Substitutions in a minibinder against an HNH endonuclease

The target was an HNH endonuclease from Actinomycetes.

Target sequence: MTRHTTKHRQVPPSRDPRSPVAAHDHAITHRYTVHYPEHAPRESDPHFKDFEAFRRRTEATAQCAIGVHRGDMSECDLTHPLELHHSHVEFSLQNGVDLAWLEHDYPGISDPEQIGAWIESADNLQWLCRAHHRGPGGVHTATASDYEAQKYVRGLIGPPPRK

Starting binder sequence: QLRRVPSYAEVEITLRKSGDMLQLRIIKRFFDANDDEFDVETYDQFYDLSELGRREFRRMHDYLQNFLSKFFPNFSLDEFLRQ

Folding the sequences together gives this model.
């Protein structure tokens, strides 16, 4: 059973007492749980240095991976620093990786120690602008299919409309 | 020293309508192995339906319809807004 939050609120009638219908507050909610396999803290992981080395090696010339794929930066946030992202498997999921499934796509990975190195490699790291990382159309906010579609579809997901 | 390590996270996606205000909220709460909540990420998007032009309403509609259909079976924004 999900947590249930009951808010105490006053639902006032319309300020116009002749209004035929008071406004109603209604909502729909979807909940799910992400389970993380047990793992060492990030900074004590032996491959954290590989992540930092990748950052140092690539930061000066980094561009948002979505913008690079499009050849067009017009929907990227160029006003904030780029952010480094684990494109396939986040560090916190490392110990849940199935070696045989990973080896199918990356045949050189044949033992569990190589999984950690792969997670912090160019095969699993990419730079994203803030919008494509954490914004409404970003990898953490959009569904996986909508995020992938942004590689080809202009303006698919964006901020709320403004006047 | 060492950062807290998540054991699980709970994600809650809510679409709420109150009068002409529509709110999309996404909350991700992180818990350690002792079930202690130690971090929260929150995303909020607000729409004032009384102030949206036709183009802006269509953009909102396409976004919310597409996004929420992944989490709510048979979701229809039009039906939700009529309630």
């Amino acid at each position: 059973m999900t947590r249930h939050t009951t808010k105490h609120r006053q639902v006032p009638p319309s300020r116009d007492p002749r209004s035929p219908v008071a406004a109603h507050d209604h909502a729909i909610t979807h909940r799910y749980t992400v389970h993380y396999p047990e793992h060492a803290p990030r900074e004590s992981d032996p491959h954290f240095k590989d992540f930092e080395a990748f950052r140092r090696r690539t930061e000066a010339t980094a561009q948002c991976a979505i913008g690079v794929h499009r050849g067009d930066m017009s929907e990227c946030d160029l006003t904030h620093p780029l952010e480094l992202h684990h494109s396939h498997v986040e560090f916190s999921l490392q110990n849940g990786v199935d070696l045989a499934w990973l080896e199918h796509d990356y045949p050189g990975i044949s033992d569990p120690e190589q999984i950690g190195a792969w997670i912090e490699s160019a095969d699993n790291l990419q730079w994203l602008c803030r919008a494509h990382h954490r914004g409404p159309g970003g990898v953490h906010t959009a569904t996986a299919s909508d995020y992938e579609a942004q590689k080809y579809v202009r303006g698919l997901i964006g901020p709320p409309p403004r006047k | 020293q060492l950062r807290r390590v998540p054991s699980y996270a709970e994600v809650e996606i809510t679409l709420r309508k109150s009068g002409d205000m529509l709110q999309l909220r996404i909350i991700k709460r992180f818990f350690d192995a002792n079930d202690d909540e130690f971090d929260v990420e929150t995303y909020d998007q607000f729409y004032d339906l009384s102030e949206l032009g036709r183009r802006e309403f269509r953009r909102m509609h396409d976004y919310l319809q597409n996004f929420l259909s992944k989490f709510f079976p048979n979701f229809s924004l039009d039906e939700f807004l009529r309630q």

All structures and outcomes here were predicted by computer, and none was measured.

The first mutant changed binder Gly19 to Asn and Glu56 to Asp, and it matched the starting design in silico. Loop residue Asn19 formed a backbone hydrogen bond with target His24, where glycine had held no steady contact. Helix position 56 had no lasting partner either way. The added bond brought no evident benefit, and the starting design remained the incumbent.

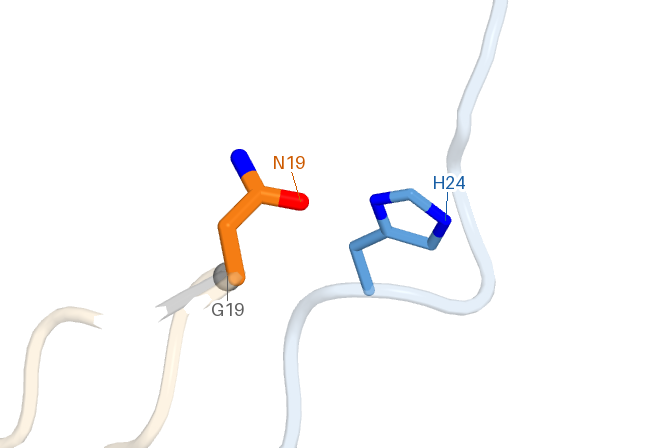
Binder Gly19 to Asn is shown near target His24, with the old residue gray, the new one orange and the target blue. These views use one predicted model apiece and draw its polar contacts as dashes; the text follows the consensus of the predictions, so the two can differ.

Changing Val5 to Asn and Phe80 to Ser gave a mutant that underperformed in silico. Loop position 5 lost its packing against target His39. In the second helix, Phe80 had rested on target His26, Ala27 and Ile28 and made a backbone hydrogen bond to His26, whereas serine only grazed His26 and Ile28. The binder shifted, and either loss of nonpolar surface could have been responsible.

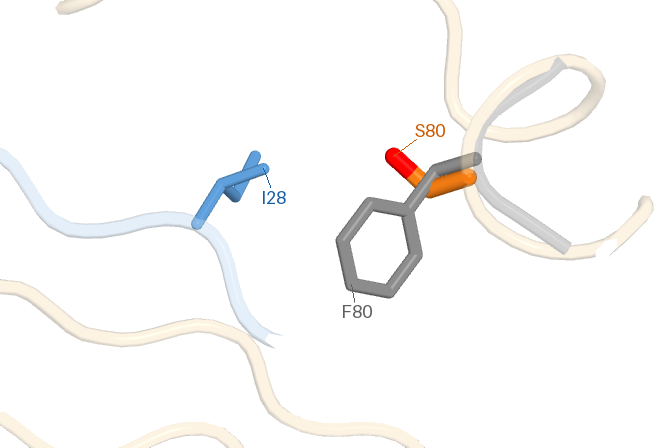
Binder Phe80 to Ser is shown beside target Ile28.

A mutant with Leu15 to His and Lys17 to Phe, both in the first strand, also underperformed. The backbone hydrogen bonds to target Ile28 and His26 survived, but neither new side chain reproduced the old packing on those residues, and the pose moved. Strand pairing apparently needed support from well-fitting side chains.

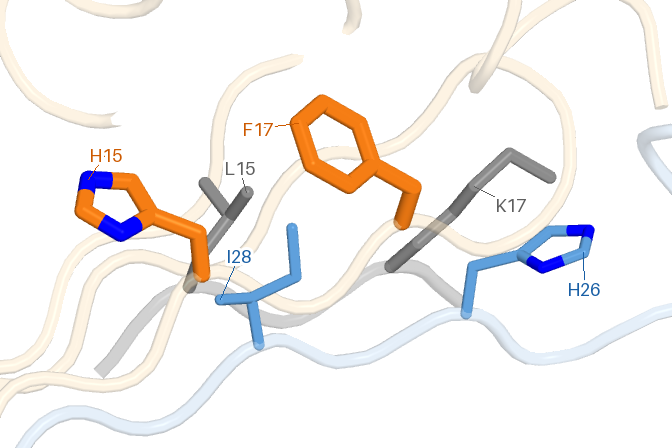
Binder Leu15 to His and Lys17 to Phe appear with target His26 and Ile28.

Arg3 to His with Glu56 to Arg left the computed performance about unchanged. Neither the loop position nor the helix position engaged the target steadily, before or after. A shift in pose added packing elsewhere, including binder Ile13 against target Thr143, without any clear advantage.

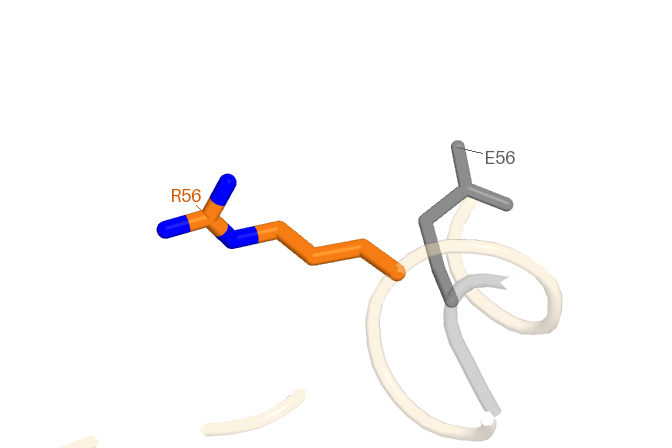
Binder Glu56 to Arg is shown with no target residue close enough to draw.

The next mutant, Val5 to Ile with Tyr43 to Phe, came out level with the incumbent. Isoleucine still lay against target His39, and the third-strand ring at position 43 still met target Pro136, suggesting that its hydroxyl was dispensable here. The starting design was retained.

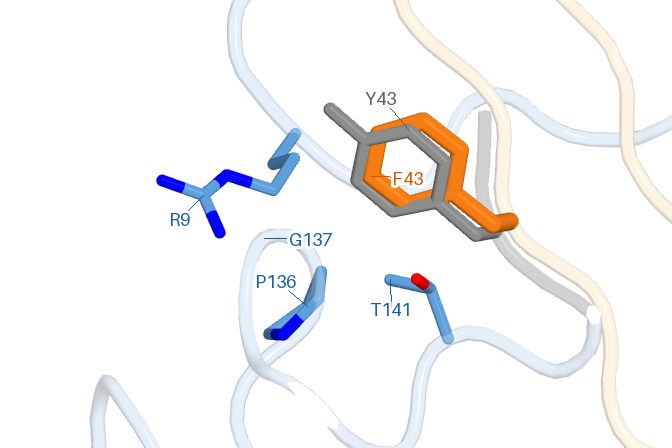
Binder Tyr43 to Phe is shown among target Arg9, Pro136, Gly137 and Thr141.

The single substitution Asn66 to Asp outperformed the incumbent in silico and was carried forward. Asn66, in the first helix, had only brushed target Asp146, and aspartate had no steady target contact. The new negative charge may have encouraged the accompanying shift in pose, but direct contacts did not explain the gain.

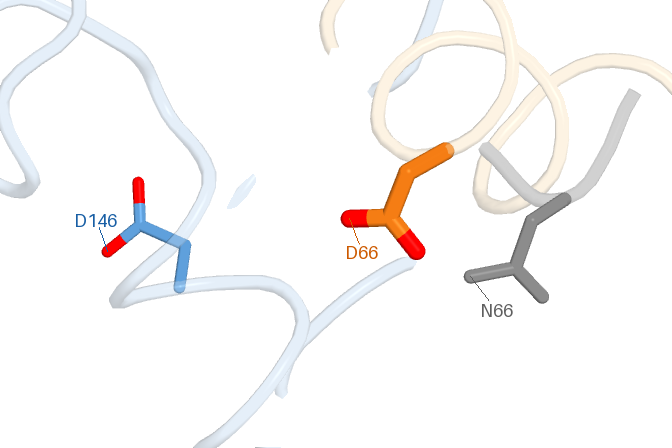
Binder Asn66 to Asp appears with target Asp146.

On that background, Ser18 to Thr with Phe71 to Tyr outperformed the incumbent and replaced it. In the first strand, Ser18 had leaned on target Asp25, and threonine hydrogen-bonded to it. In the first helix, Tyr71 preserved the ring's packing against target His30, Tyr32 and Tyr147 and the backbone hydrogen bond to His30, while packing on target Thr143 became a hydrogen bond. Both hydroxyls plausibly helped by finding polar partners, although the pose also moved and neither substitution was tested alone.

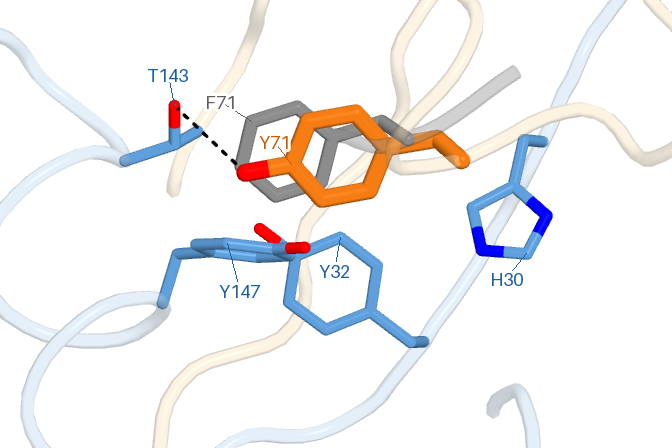
Binder Phe71 to Tyr is shown with target His30, Tyr32, Thr143 and Tyr147.

When Lys17 to Arg was combined with Leu52 to Phe, the mutant underperformed in silico. Arginine kept the backbone bond to target His26, but its packing moved from His26 to His24, and binder Thr18 lost its hydrogen bond to target Asp25. Loop position 52 had no stable contact in either form, so the disturbance around position 17 seemed the likelier cause.

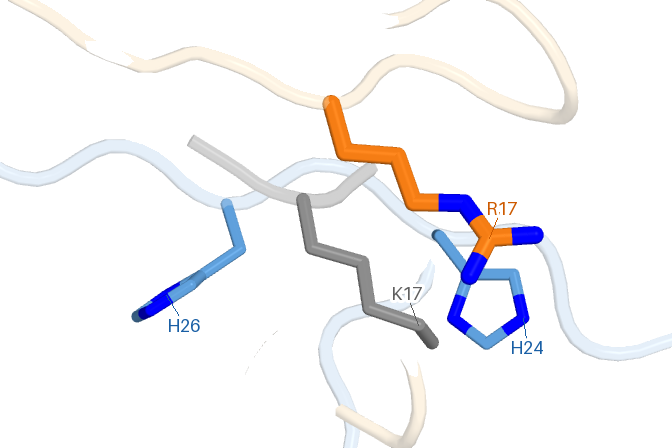
Binder Lys17 to Arg appears beside target His24 and His26.

Glu10 to Lys with Lys28 to Gln underperformed as well. From the second strand, Lys28 had hydrogen-bonded to target Tyr36 and the backbone of Ala142, and formed a salt bridge with Asp146. The shorter, neutral glutamine merely skimmed target Thr143. First-strand position 10 also lost its packing on target Pro161. Removing the lysine's polar network was a plausible cost, though not an isolated one.

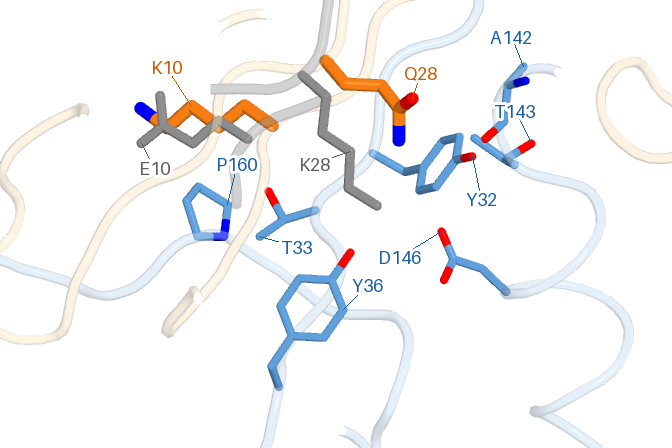
Binder Lys28 to Gln and Glu10 to Lys are shown with target residues including Tyr32, Thr33, Tyr36, Ala142 and Asp146.

The mutant carrying Glu10 to Asp and Ile13 to His underperformed by a wide margin. In the incumbent, Glu10 lay against target Pro161, and Ile13 paired its backbone with target His30. The mutant could not be placed reliably, so its contacts were unknown. A polar ring may have fitted poorly where the first strand had carried a hydrophobic isoleucine.

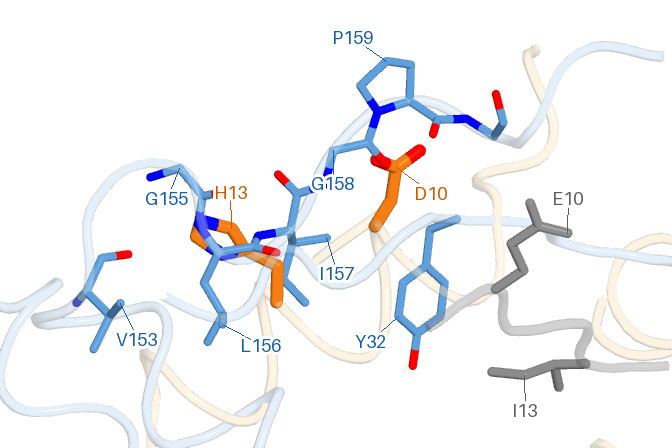
Binder Ile13 to His and Glu10 to Asp are overlaid on the earlier pose, near target residues including Tyr32, Val153, Leu156 and Ile157.

Leu15 to Asp with Arg16 to Gln likewise underperformed severely in silico, and no trustworthy pose emerged. Leu15 had covered target Ile28, while Arg16 had rested on target Ala27 and formed a salt bridge with Asp25. Putting a charge beside a hydrophobic residue and removing a complementary charge could each have hurt.

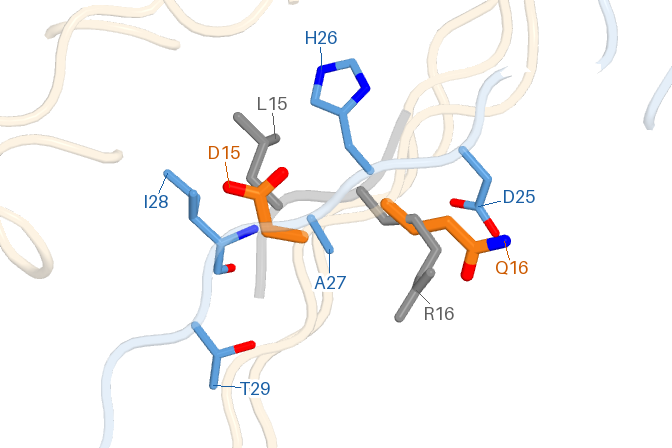
Binder Leu15 to Asp and Arg16 to Gln are overlaid on the earlier pose, beside target Asp25 through Thr29.

Pairing Glu10 to Lys with Phe80 to Val produced another mutant that underperformed. This time Lys10 maintained the contact with target Pro161. Valine, however, scarcely reached target His26 and Ile28, and binder Lys17 lost its packing on His26 too. Together with the earlier serine, this suggested that position 80 needed bulk as well as hydrophobicity, although Lys10 could have contributed.

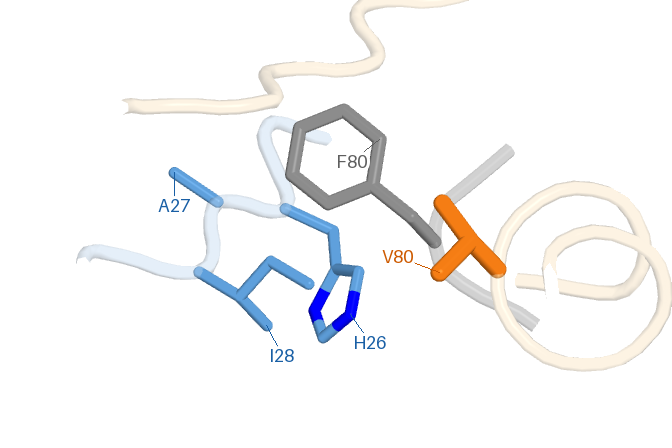
Binder Phe80 to Val appears with target His26, Ala27 and Ile28.

With Glu10 to His and Asp39 to Gly, the mutant outperformed in silico and became the incumbent. Histidine kept the contact with target Pro161 and also settled against Thr33, while binder Ile26 gained packing on target Val139. Third-strand position 39 had no steady partner before or after. A compact ring may have suited position 10 better than the charged side chains tried there, but an indirect effect of Gly39 remained possible.

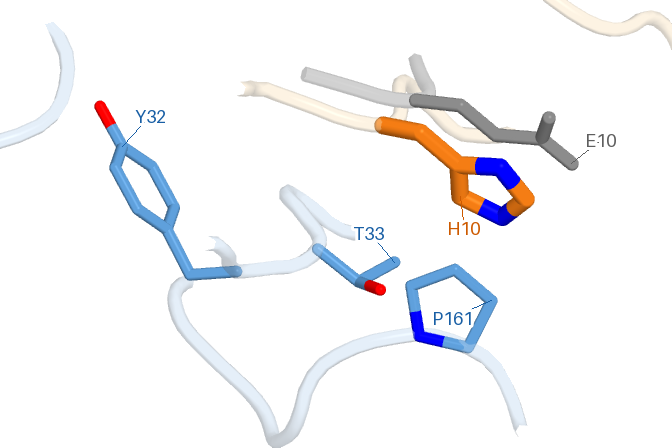
Binder Glu10 to His is shown with target Tyr32, Thr33 and Pro161.

Phe46 to Trp with Tyr71 to Ala underperformed this new incumbent. In the third strand, tryptophan held on to target Pro12 but lost Pro13. Alanine retained the backbone bond to target His30 and contact with Tyr147, but gave up packing on His30 and Tyr32 and the hydrogen bond to Thr143. Farther away, binder Arg16 and Thr18 lost their bonds to target Asp25. The missing ring at position 71 probably accounted for part of the decline.

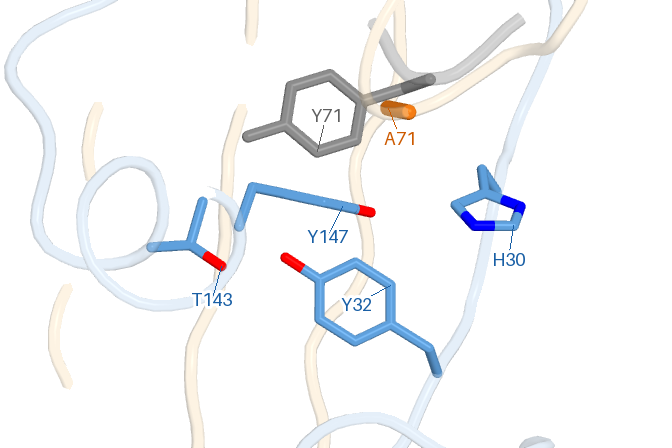
Binder Tyr71 to Ala appears with target His30, Tyr32, Thr143 and Tyr147.

A mutant combining Glu12 to Tyr and Lys28 to Gly greatly underperformed in silico. First-strand Glu12 had lain against target Thr29 and Arg31, forming a salt bridge with the latter, and tyrosine kept only the packing on Arg31. Glycine lost all of the lysine's bonds to target Tyr36, Ala142 and Asp146, and the binder shifted. The lost charge pairs likely mattered, and glycine may also have loosened the second strand.

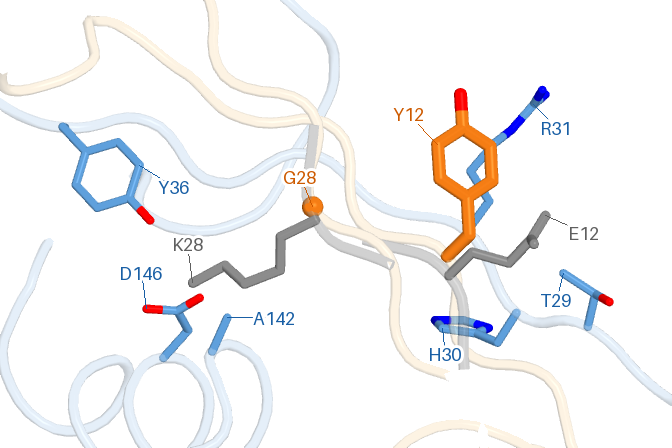
Binder Glu12 to Tyr and Lys28 to Gly are shown with target Thr29, His30, Arg31, Tyr36, Ala142 and Asp146.

The best design overall carried Glu10 to His, Ser18 to Thr, Asp39 to Gly, Asn66 to Asp and Phe71 to Tyr, and it far outperformed the starting design in silico.

Final binder sequence: QLRRVPSYAHVEITLRKTGDMLQLRIIKRFFDANDDEFGVETYDQFYDLSELGRREFRRMHDYLQDFLSKYFPNFSLDEFLRQ

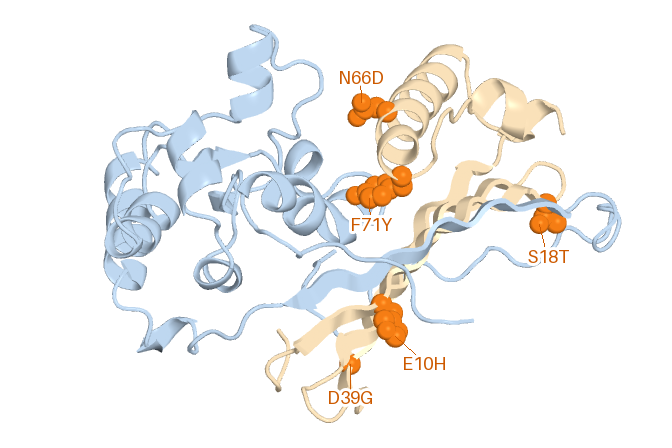
The final complex is shown with the target pale blue, the binder pale orange and the side chains that differ from the start as orange spheres.

For this target, the predictions favored a binder whose residues 7 to 19 paired backbone to backbone along target His24 to Tyr36. Around that pairing, they favored large hydrophobic side chains, with binder Leu15, Phe72, Phe75 and Phe80 gathered on target Ile28. At binder position 71, the preferred residue was tyrosine, offering a ring to target His30, Tyr32 and Tyr147 and a hydrogen bond to Thr143.

The favored polar residues complemented their partners: binder Glu12 with target Arg31, binder Arg16 and Thr18 with target Asp25, and binder Lys28 with target Tyr36, Ala142 and Asp146. The predictions also preferred histidine at binder position 10, lysine at 17 and aspartate at 66. Only Asp66 was tested alone, so the other preferences were inferred from paired substitutions or modelled contacts.

The predictions disfavored mutants that shrank the rings at binder positions 71 or 80, put polar residues at 13 or 15, enlarged Lys17, or removed the charges at 12, 16 or 28.